Scientist: A tryptophan near the end of the target chain stands out at this site on the flagellar protein FliT, and a minibinder of 86 residues is modelled against it.

The target sequence is MSITATGSSDPYEAFLSCSEEMFAAAVKQEWDTLTTLMEQRSQWESEIRRLRALDGPRQPLSPRQQEIFRRVLDLDREVQERVGPWLTHAGKLLKSWGALPS

The starting binder is SEEEKEEKIKYFLKIAGKMYKILENGYSEEADEKIEELMKEAEEEAEDEEESELLKEIKMLIKQFFKLKKLKENGLSKEVLEIMNQ

Backbone model:
């Protein structure tokens, strides 16, 4: 029995919604939430790839699907820009822990 | 005593350094197993809930750091770009 038989949302729209939540998590610096959302988005990406494989290798994206992915690229850039400074700070801290004298 | 606390914190930070070195060579299932073995060893030295929570927070920070580091290195949009280029 397919999950889609219950009227579930379009996986492209779910992918976008998840990406918007990832951006919101990054703005709030909720990094555990961000990594959980990344895993959820990966599941929607797998569903998208499965559906595209059913239609063959040359199926073009619809105008809405193109719009979704362009918005996700912008959101992802914003997420990565916020992750960078945190990585720099956390990296310095973790390195100092590894250099502590015995 | 404060001296005993300070020595325990130094021990936990040494454990953190070992976790860092395990993960700096690559995030993998084998690395996770080594991290969990190290956690089990370190948890035996935790004498109260505060110490146990500190150790868990250290593990979470290190794992979170390397998950996000991999995200930045690989590019969050790799899969999107692959689909758009089909």
């Amino acid at each position: 029995m397919s999950i889609t038989a219950t009227g579930s949302s379009d996986p492209y729209e779910a992918f976008l919604s998840c990406s918007e939540e990832m951006f919101a998590a990054a703005v709030k610096q909720e990094w555990d939430t961000l990594t959980t959302l990344m895993e959820q988005r990966s599941q929607w990406e797998s569903e998208i790839r499965r559906l595209r494989a059913l239609d063959g290798p040359r199926q073009p994206l619809s105008p809405r699907q193109q719009e979704i992915f362009r918005r996700v690229l912008d959101l992802d850039r914003e997420v990565q820009e916020r992750v960078g400074p945190w990585l720099t700070h956390a990296g310095k801290l973790l390195k100092s822990w590894g250099a502590l004298p015995s | 005593s404060e001296e005993e606390k300070e020595e325990k914190i130094k021990y936990f930070l040494k454990i953190a350094g070992k976790m860092y070195k395990i993960l700096e060579n690559g995030y993998s299932e084998e690395a996770d197993e080594k991290i969990e073995e190290l956690m089990k060893e370190a948890e035996e030295e935790a004498e109260d809930e505060e110490e146990s929570e500190l150790l868990k927070e250290i593990k979470m920070l290190i794992k979170q750091f390397f998950k996000l580091k991999k995200l930045k290195e690989n590019g969050l949009s790799k899969e999107v770009l692959e689909i758009m280029n089909q």

Colleague: That is the target's Trp97. Every structure and outcome here is computed, and none has been confirmed by experiment. Each mutant is compared with the template, the best design so far.

Scientist: In the binder's helix 3, Ile62 rests against target Leu94. What does I62R do?

Colleague: The mutant is predicted to bind far more weakly, so Ile62 stays. Arginine only grazes target Leu94 and Ala99, and the binder's helix 1 loses contacts with target Trp97 and Leu94. A charged side chain probably suits this hydrophobic patch poorly.

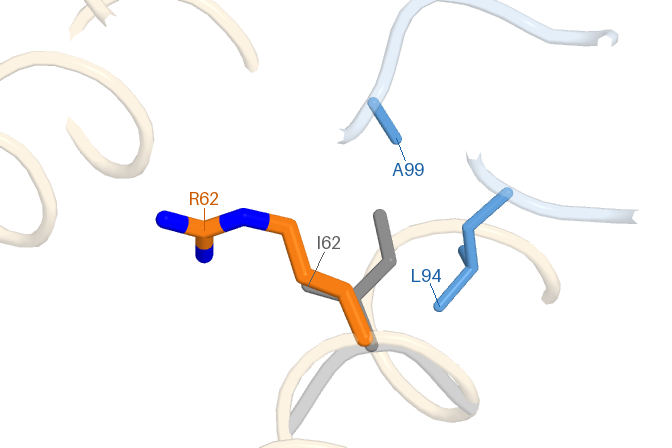
I62R is shown with the old side chain in gray, the new one in orange, and target Leu94 and Ala99 in blue. Each close-up shows one of several predicted models, with close polar atoms joined by dashes; a bond that most other predictions lack is treated as absent in the text.

Scientist: What about Q64N with L71M, also in helix 3? Gln64 touches target Trp31 and Trp86 and hydrogen-bonds to Asp32, while Leu71 meets target Met38 and Gln80.

Colleague: This pair is predicted to bind more tightly and becomes the template. Asn64 leaves the tryptophans but keeps the hydrogen bond, and Met71 additionally reaches target Val83. Flexible methionine may fit that surface better, though neither mutation is tested alone.

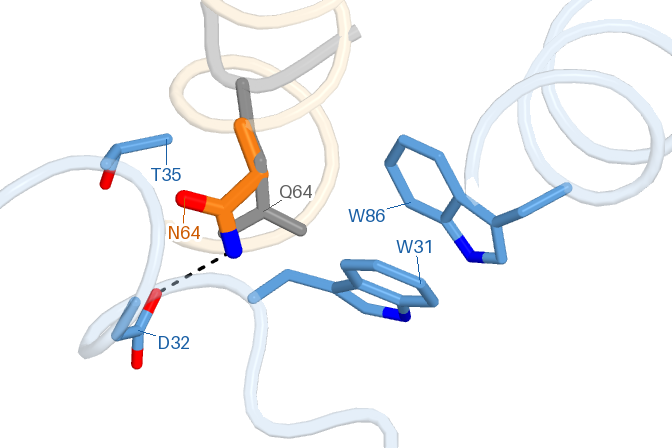
Q64N is shown with target Trp31, Asp32, Thr35 and Trp86.

Scientist: Binder Asn64 bonds to target Asp32, and Glu79 in helix 4 lies against target Arg49 and the like-charged Glu45. How do N64K and E79N fare?

Colleague: Predicted binding is about the same, and neither is kept. Lys64 forms a salt bridge with target Asp32, and Asn79 hydrogen-bonds to target Glu45 and Arg49. Those contacts look favorable, but perhaps only repay the cost of taking polar groups out of water.

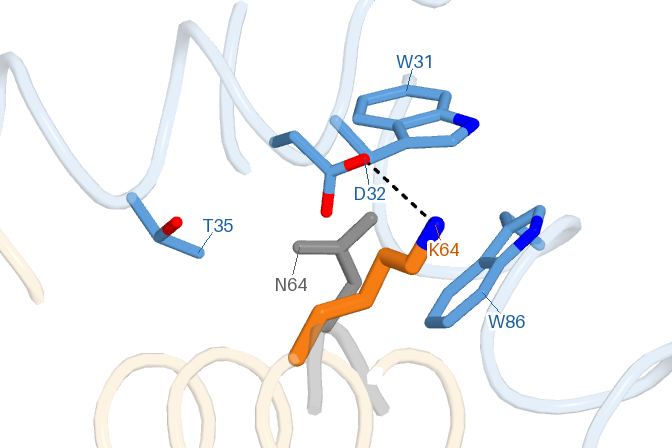
N64K is shown beside target Trp31, Asp32, Thr35 and Trp86.

Scientist: And E79K alone, reversing the binder's charge beside target Glu45?

Colleague: It makes little difference to predicted binding, so the template stands. Lys79 touches Glu45 without forming a salt bridge, and the binder's tail loses contacts with target Arg52. The original repulsion seems to cost little.

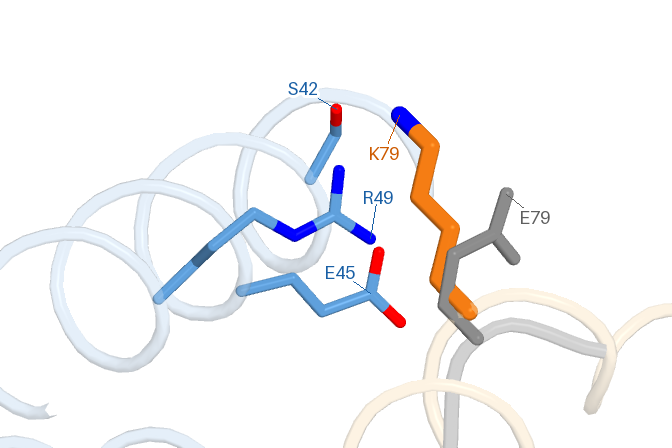
E79K is shown near target Ser42, Glu45 and Arg49.

Scientist: In the binder's helix 1, Leu13 touches target Trp97 and Leu100. What happens with L13K?

Colleague: It is predicted to bind more tightly, and Lys13 is carried forward. The lysine still lies against Trp97, and binder Lys14 picks up target Ser102. Lysine's hydrocarbon stem may cover the ring while its charged tip stays in water, though the contacts alone don't explain the gain.

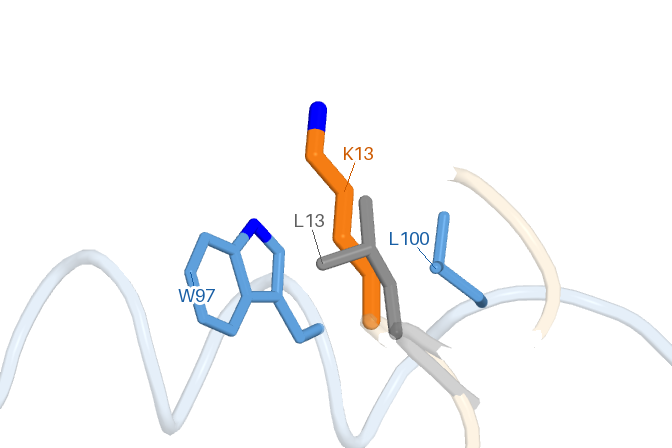
L13K is shown with target Trp97 and Leu100.

Scientist: Suppose K13L, A16F and K69E come together. Binder Lys13 and Ala16 both touch target Trp97, and Lys69 in helix 3 grazes target Leu87.

Colleague: That mutant is predicted to bind more weakly and is set aside. All three new residues keep the same partners. Undoing the favorable L13K plausibly contributes, but the effects of the bulkier Phe16 and the reversed charge can't be separated from it.

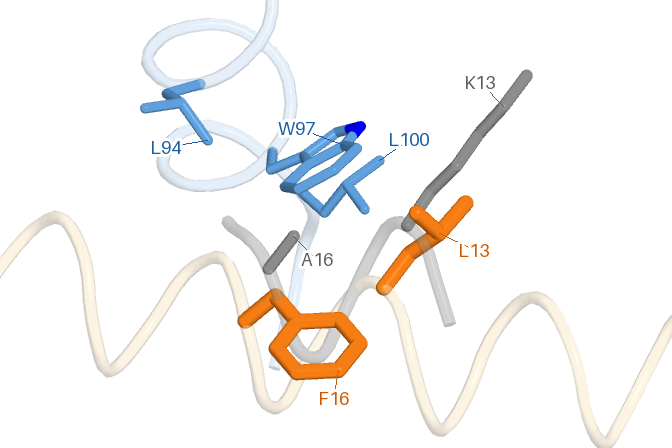
K13L and A16F are shown with target Leu94, Trp97 and Leu100.

Scientist: Leu68, in the binder's helix 3, sits among target Trp31, Leu34, Thr35, Met38, Val83 and Trp86. What does L68Y give?

Colleague: With tyrosine, the design is predicted to bind more weakly, so the template keeps leucine. The ring occupies the same pocket, with hydrogen bonds to target Thr35 and the Trp31 backbone, but binder Tyr20 loses target Leu94 and Lys95. Accommodating the hydroxyl may cost more than those bonds return.

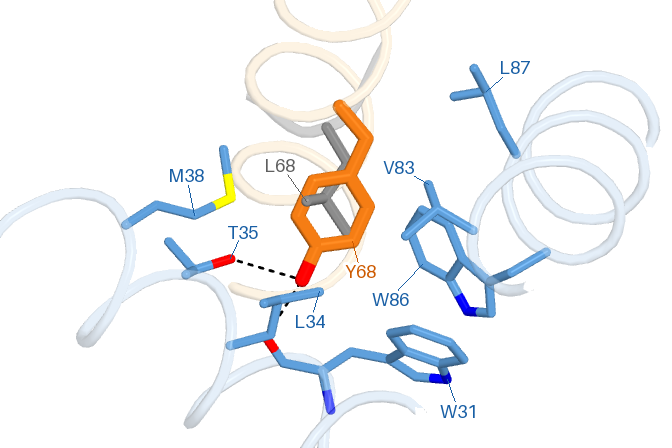
L68Y is shown among target Trp31, Leu34, Thr35, Met38, Val83 and Trp86.

Scientist: How about M19A with M84I? Met19 in helix 1 has no lasting contact with the target, and Met84 in helix 4 lies on target Phe69 and Leu73.

Colleague: Predicted binding hardly moves, and both are left behind. Ala19 also stays clear of the target, and Ile84 meets the same two residues. That patch apparently accepts either hydrophobic shape.

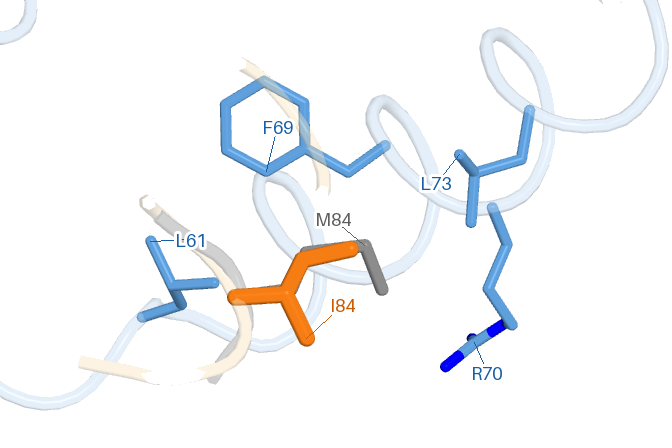
M84I is shown with target Leu61, Phe69, Arg70 and Leu73.

Scientist: Consider M60K, K67M and E79N. In helix 3, Met60 touches target Asp32 and Lys67 touches target Thr35, while binder Glu79 still neighbors target Glu45.

Colleague: The combination is predicted to bind more weakly and is dropped. Yet Lys60 gains a salt bridge to target Asp32, Met67 touches target Thr35 and Glu39, and Asn79 again bonds to target Glu45 and Arg49. These contacts don't account for the loss.

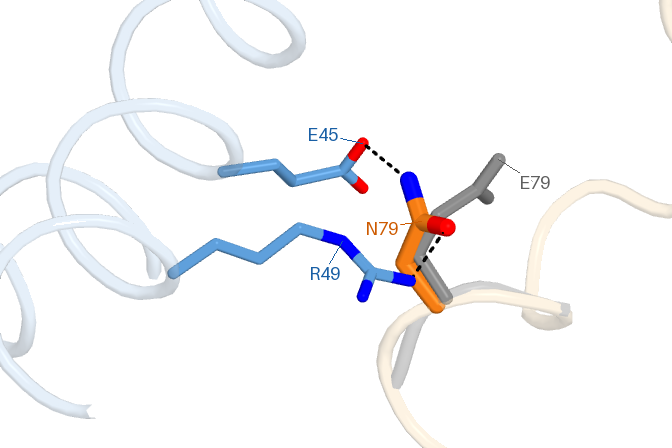
E79N is shown beside target Glu45 and Arg49.

Scientist: What of M19A, Y27V and L68F? Binder Met19 and the loop residue Tyr27 make no consistent target contact, and Leu68 occupies the pocket lined by target Trp31 and Trp86.

Colleague: This one is predicted to bind more tightly, and all three mutations enter the template. Ala19 and Val27 remain off the interface, while Phe68 contacts target Trp31, Leu34, Met38, Val83 and Trp86. Binder Lys10 and Lys13 also reach target Leu100. Given the tyrosine result, the pocket may prefer a ring without a hydroxyl, although the other two mutations could contribute.

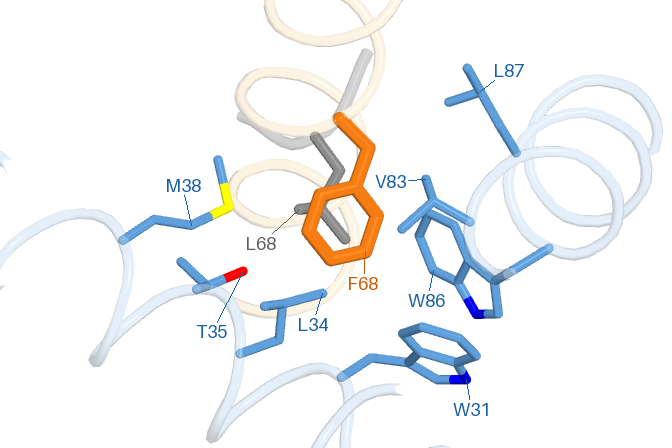
L68F is shown among target Trp31, Leu34, Met38, Val83 and Trp86.

Scientist: In helix 3, Lys63 touches target Thr35 and forms a salt bridge with Glu39, while binder Lys69 only brushes target Leu87. What follows from K63Q and K69H?

Colleague: The mutant is predicted to bind more weakly, so both lysines stay. Gln63 has no stable hold on the target, and His69 is as marginal as the lysine was. The lost salt bridge is the likeliest cause.

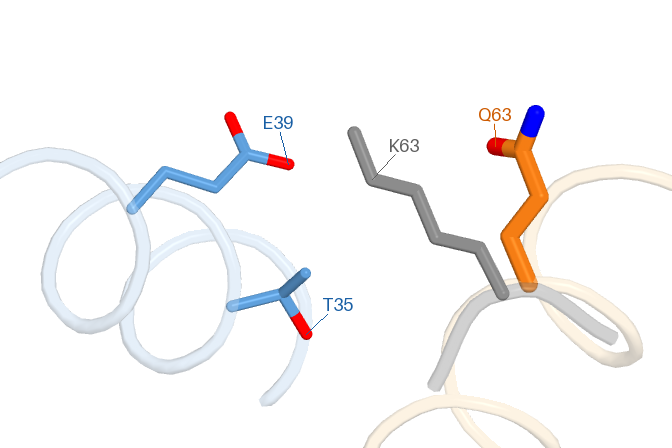
K63Q is shown with target Thr35 and Glu39.

Scientist: And K14F with F65V? Lys14 in helix 1 hydrogen-bonds to the backbone of target Leu100. Phe65 in helix 3 spans target Trp86, Leu87, Ala90, Gly91 and Leu94.

Colleague: It is predicted to bind about as tightly as the template, which is retained. Val65 reaches only target Trp86 and Leu87, Phe14 meets target Gly98, and binder Glu24 gains a salt bridge to target Lys95. Those gains may offset the smaller side chain at 65.

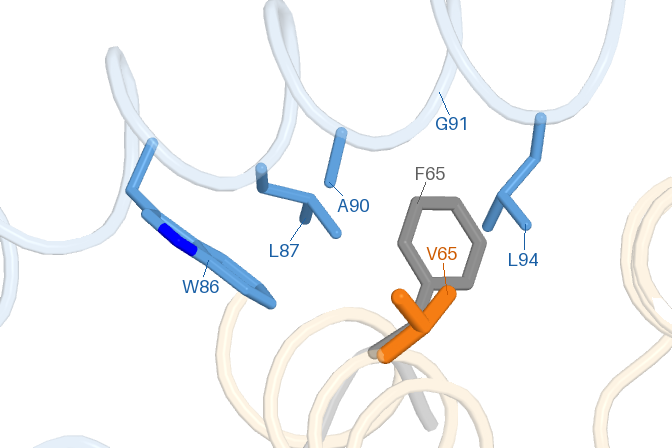
F65V is shown with target Trp86, Leu87, Ala90, Gly91 and Leu94.

Scientist: Take K10E, K14R and Y20A, all in helix 1. Lys10 and Lys14 bond to the target backbone at Pro101 and Leu100 respectively, and Tyr20 lies across target Gly91, Leu94 and Lys95.

Colleague: Together they give a design predicted to bind more weakly, and none is kept. Glu10 and Arg14 no longer hold the target, and Ala20 just skims target Ala99 and Leu100. Losing the ring's packing, the backbone bonds or both could be responsible.

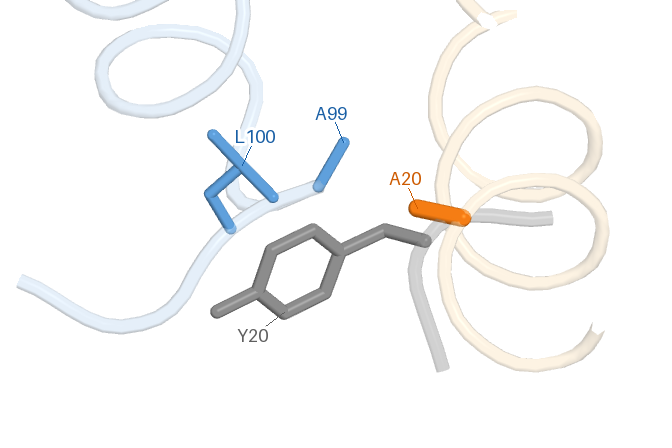
Y20A is shown near target Ala99 and Leu100, with the old binder laid onto the new pose.

Scientist: What about K13L, Y20G and E79G? Binder Lys13 touches target Trp97 and Leu100, Tyr20 covers the area around target Leu94, and Glu79 adjoins target Glu45.

Colleague: That mutant is predicted to bind far more weakly, leaving the template unchanged. Leu13 keeps only Trp97, both glycines scarcely reach the target, and binder Lys10 and Lys14 lose their backbone bonds. Glycine removes packing and tends to destabilize helices, which may compound the loss of Lys13.

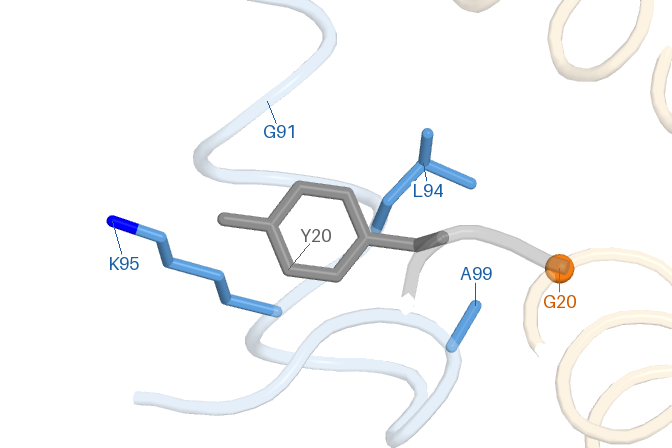
Y20G is shown with target Gly91, Leu94, Lys95 and Ala99.

Scientist: Lys67 in the binder's helix 3 now forms a salt bridge with target Glu39. How does K67Y compare?

Colleague: There is no clear change in predicted binding, so lysine remains. Tyr67 hydrogen-bonds to Glu39 and lies against target Thr35 and Met38. The broader contact probably makes up for the missing charge pair.

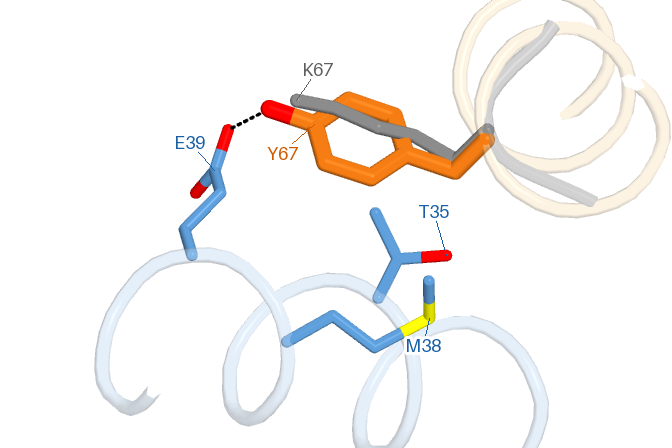
K67Y is shown with target Thr35, Met38 and Glu39.

Scientist: And K10E, K13L and N64Q? Binder Lys10 holds target Leu100 and Pro101, Lys13 touches target Trp97 and Leu100, and Asn64 bonds to target Asp32 and Thr35 beside Trp86.

Colleague: The trio is predicted to bind more weakly and is not adopted. Glu10 loses the backbone bond to Pro101, Leu13 keeps both partners, and Gln64 gains target Trp31 but gives up the Thr35 bond. The lost hydrogen bonds and the return to leucine may each play a part.

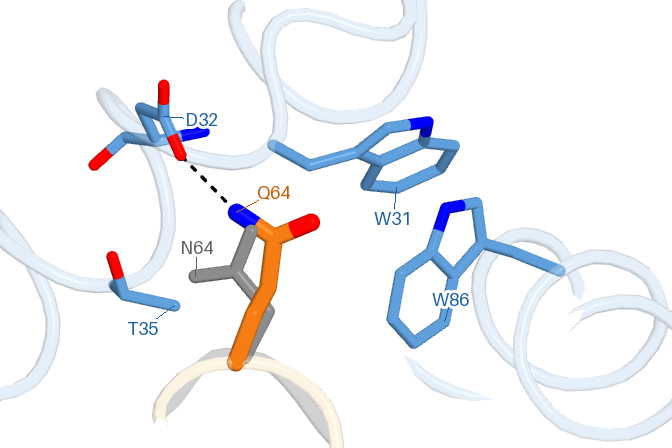
N64Q is shown with target Trp31, Asp32, Thr35 and Trp86.

Scientist: Which design comes out best overall?

Colleague: The one carrying L13K, M19A, Y27V, Q64N, L68F and L71M. It is predicted to bind far more tightly than the starting binder, and its interface is modelled with confidence.

Its sequence is SEEEKEEKIKYFKKIAGKAYKILENGVSEEADEKIEELMKEAEEEAEDEEESELLKEIKMLIKNFFKFKKMKENGLSKEVLEIMNQ

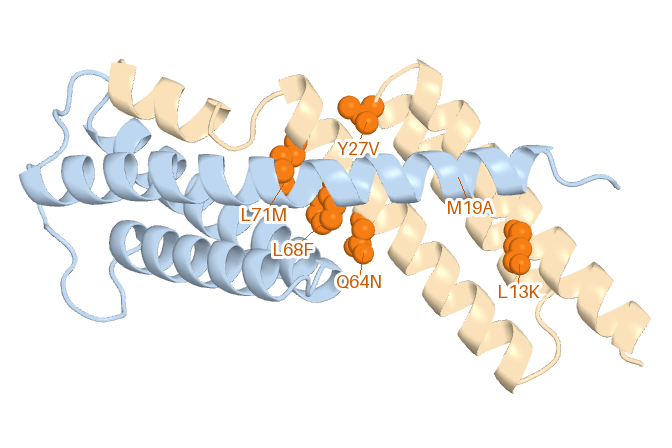
The final complex is shown with the target in pale blue, the binder in pale orange, and side chains that differ from the start as orange spheres.

Scientist: So what does this target want from a binder?

Colleague: The predictions favor a hydrophobic face on helix 3, with Phe68 in the pocket by target Trp31 and Trp86, Met71 against target Met38 and Val83, and Ile62 on target Leu94. Binder Phe65 extends that face, though valine is tolerated alongside K14F. At the polar edge, they favor Asn64 bonding to target Asp32 and Thr35, and a positive Lys63 facing target Glu39.

On helix 1, they favor Tyr20 over target Leu94 and lysines at 10, 13 and 14 along the target stretch from Trp97 to Pro101, with only Lys13 tested alone. Binder Leu76, Val80, Leu81 and Ile83 add hydrophobic packing but are never varied, while positions 67, 79 and 84 allow some choice.

The predictions argue against arginine at binder position 62 and tyrosine at 68. Less certainly, they also disfavor shrinking Tyr20, placing glycine in the helices, putting glutamate at 10 or removing the charge at 63.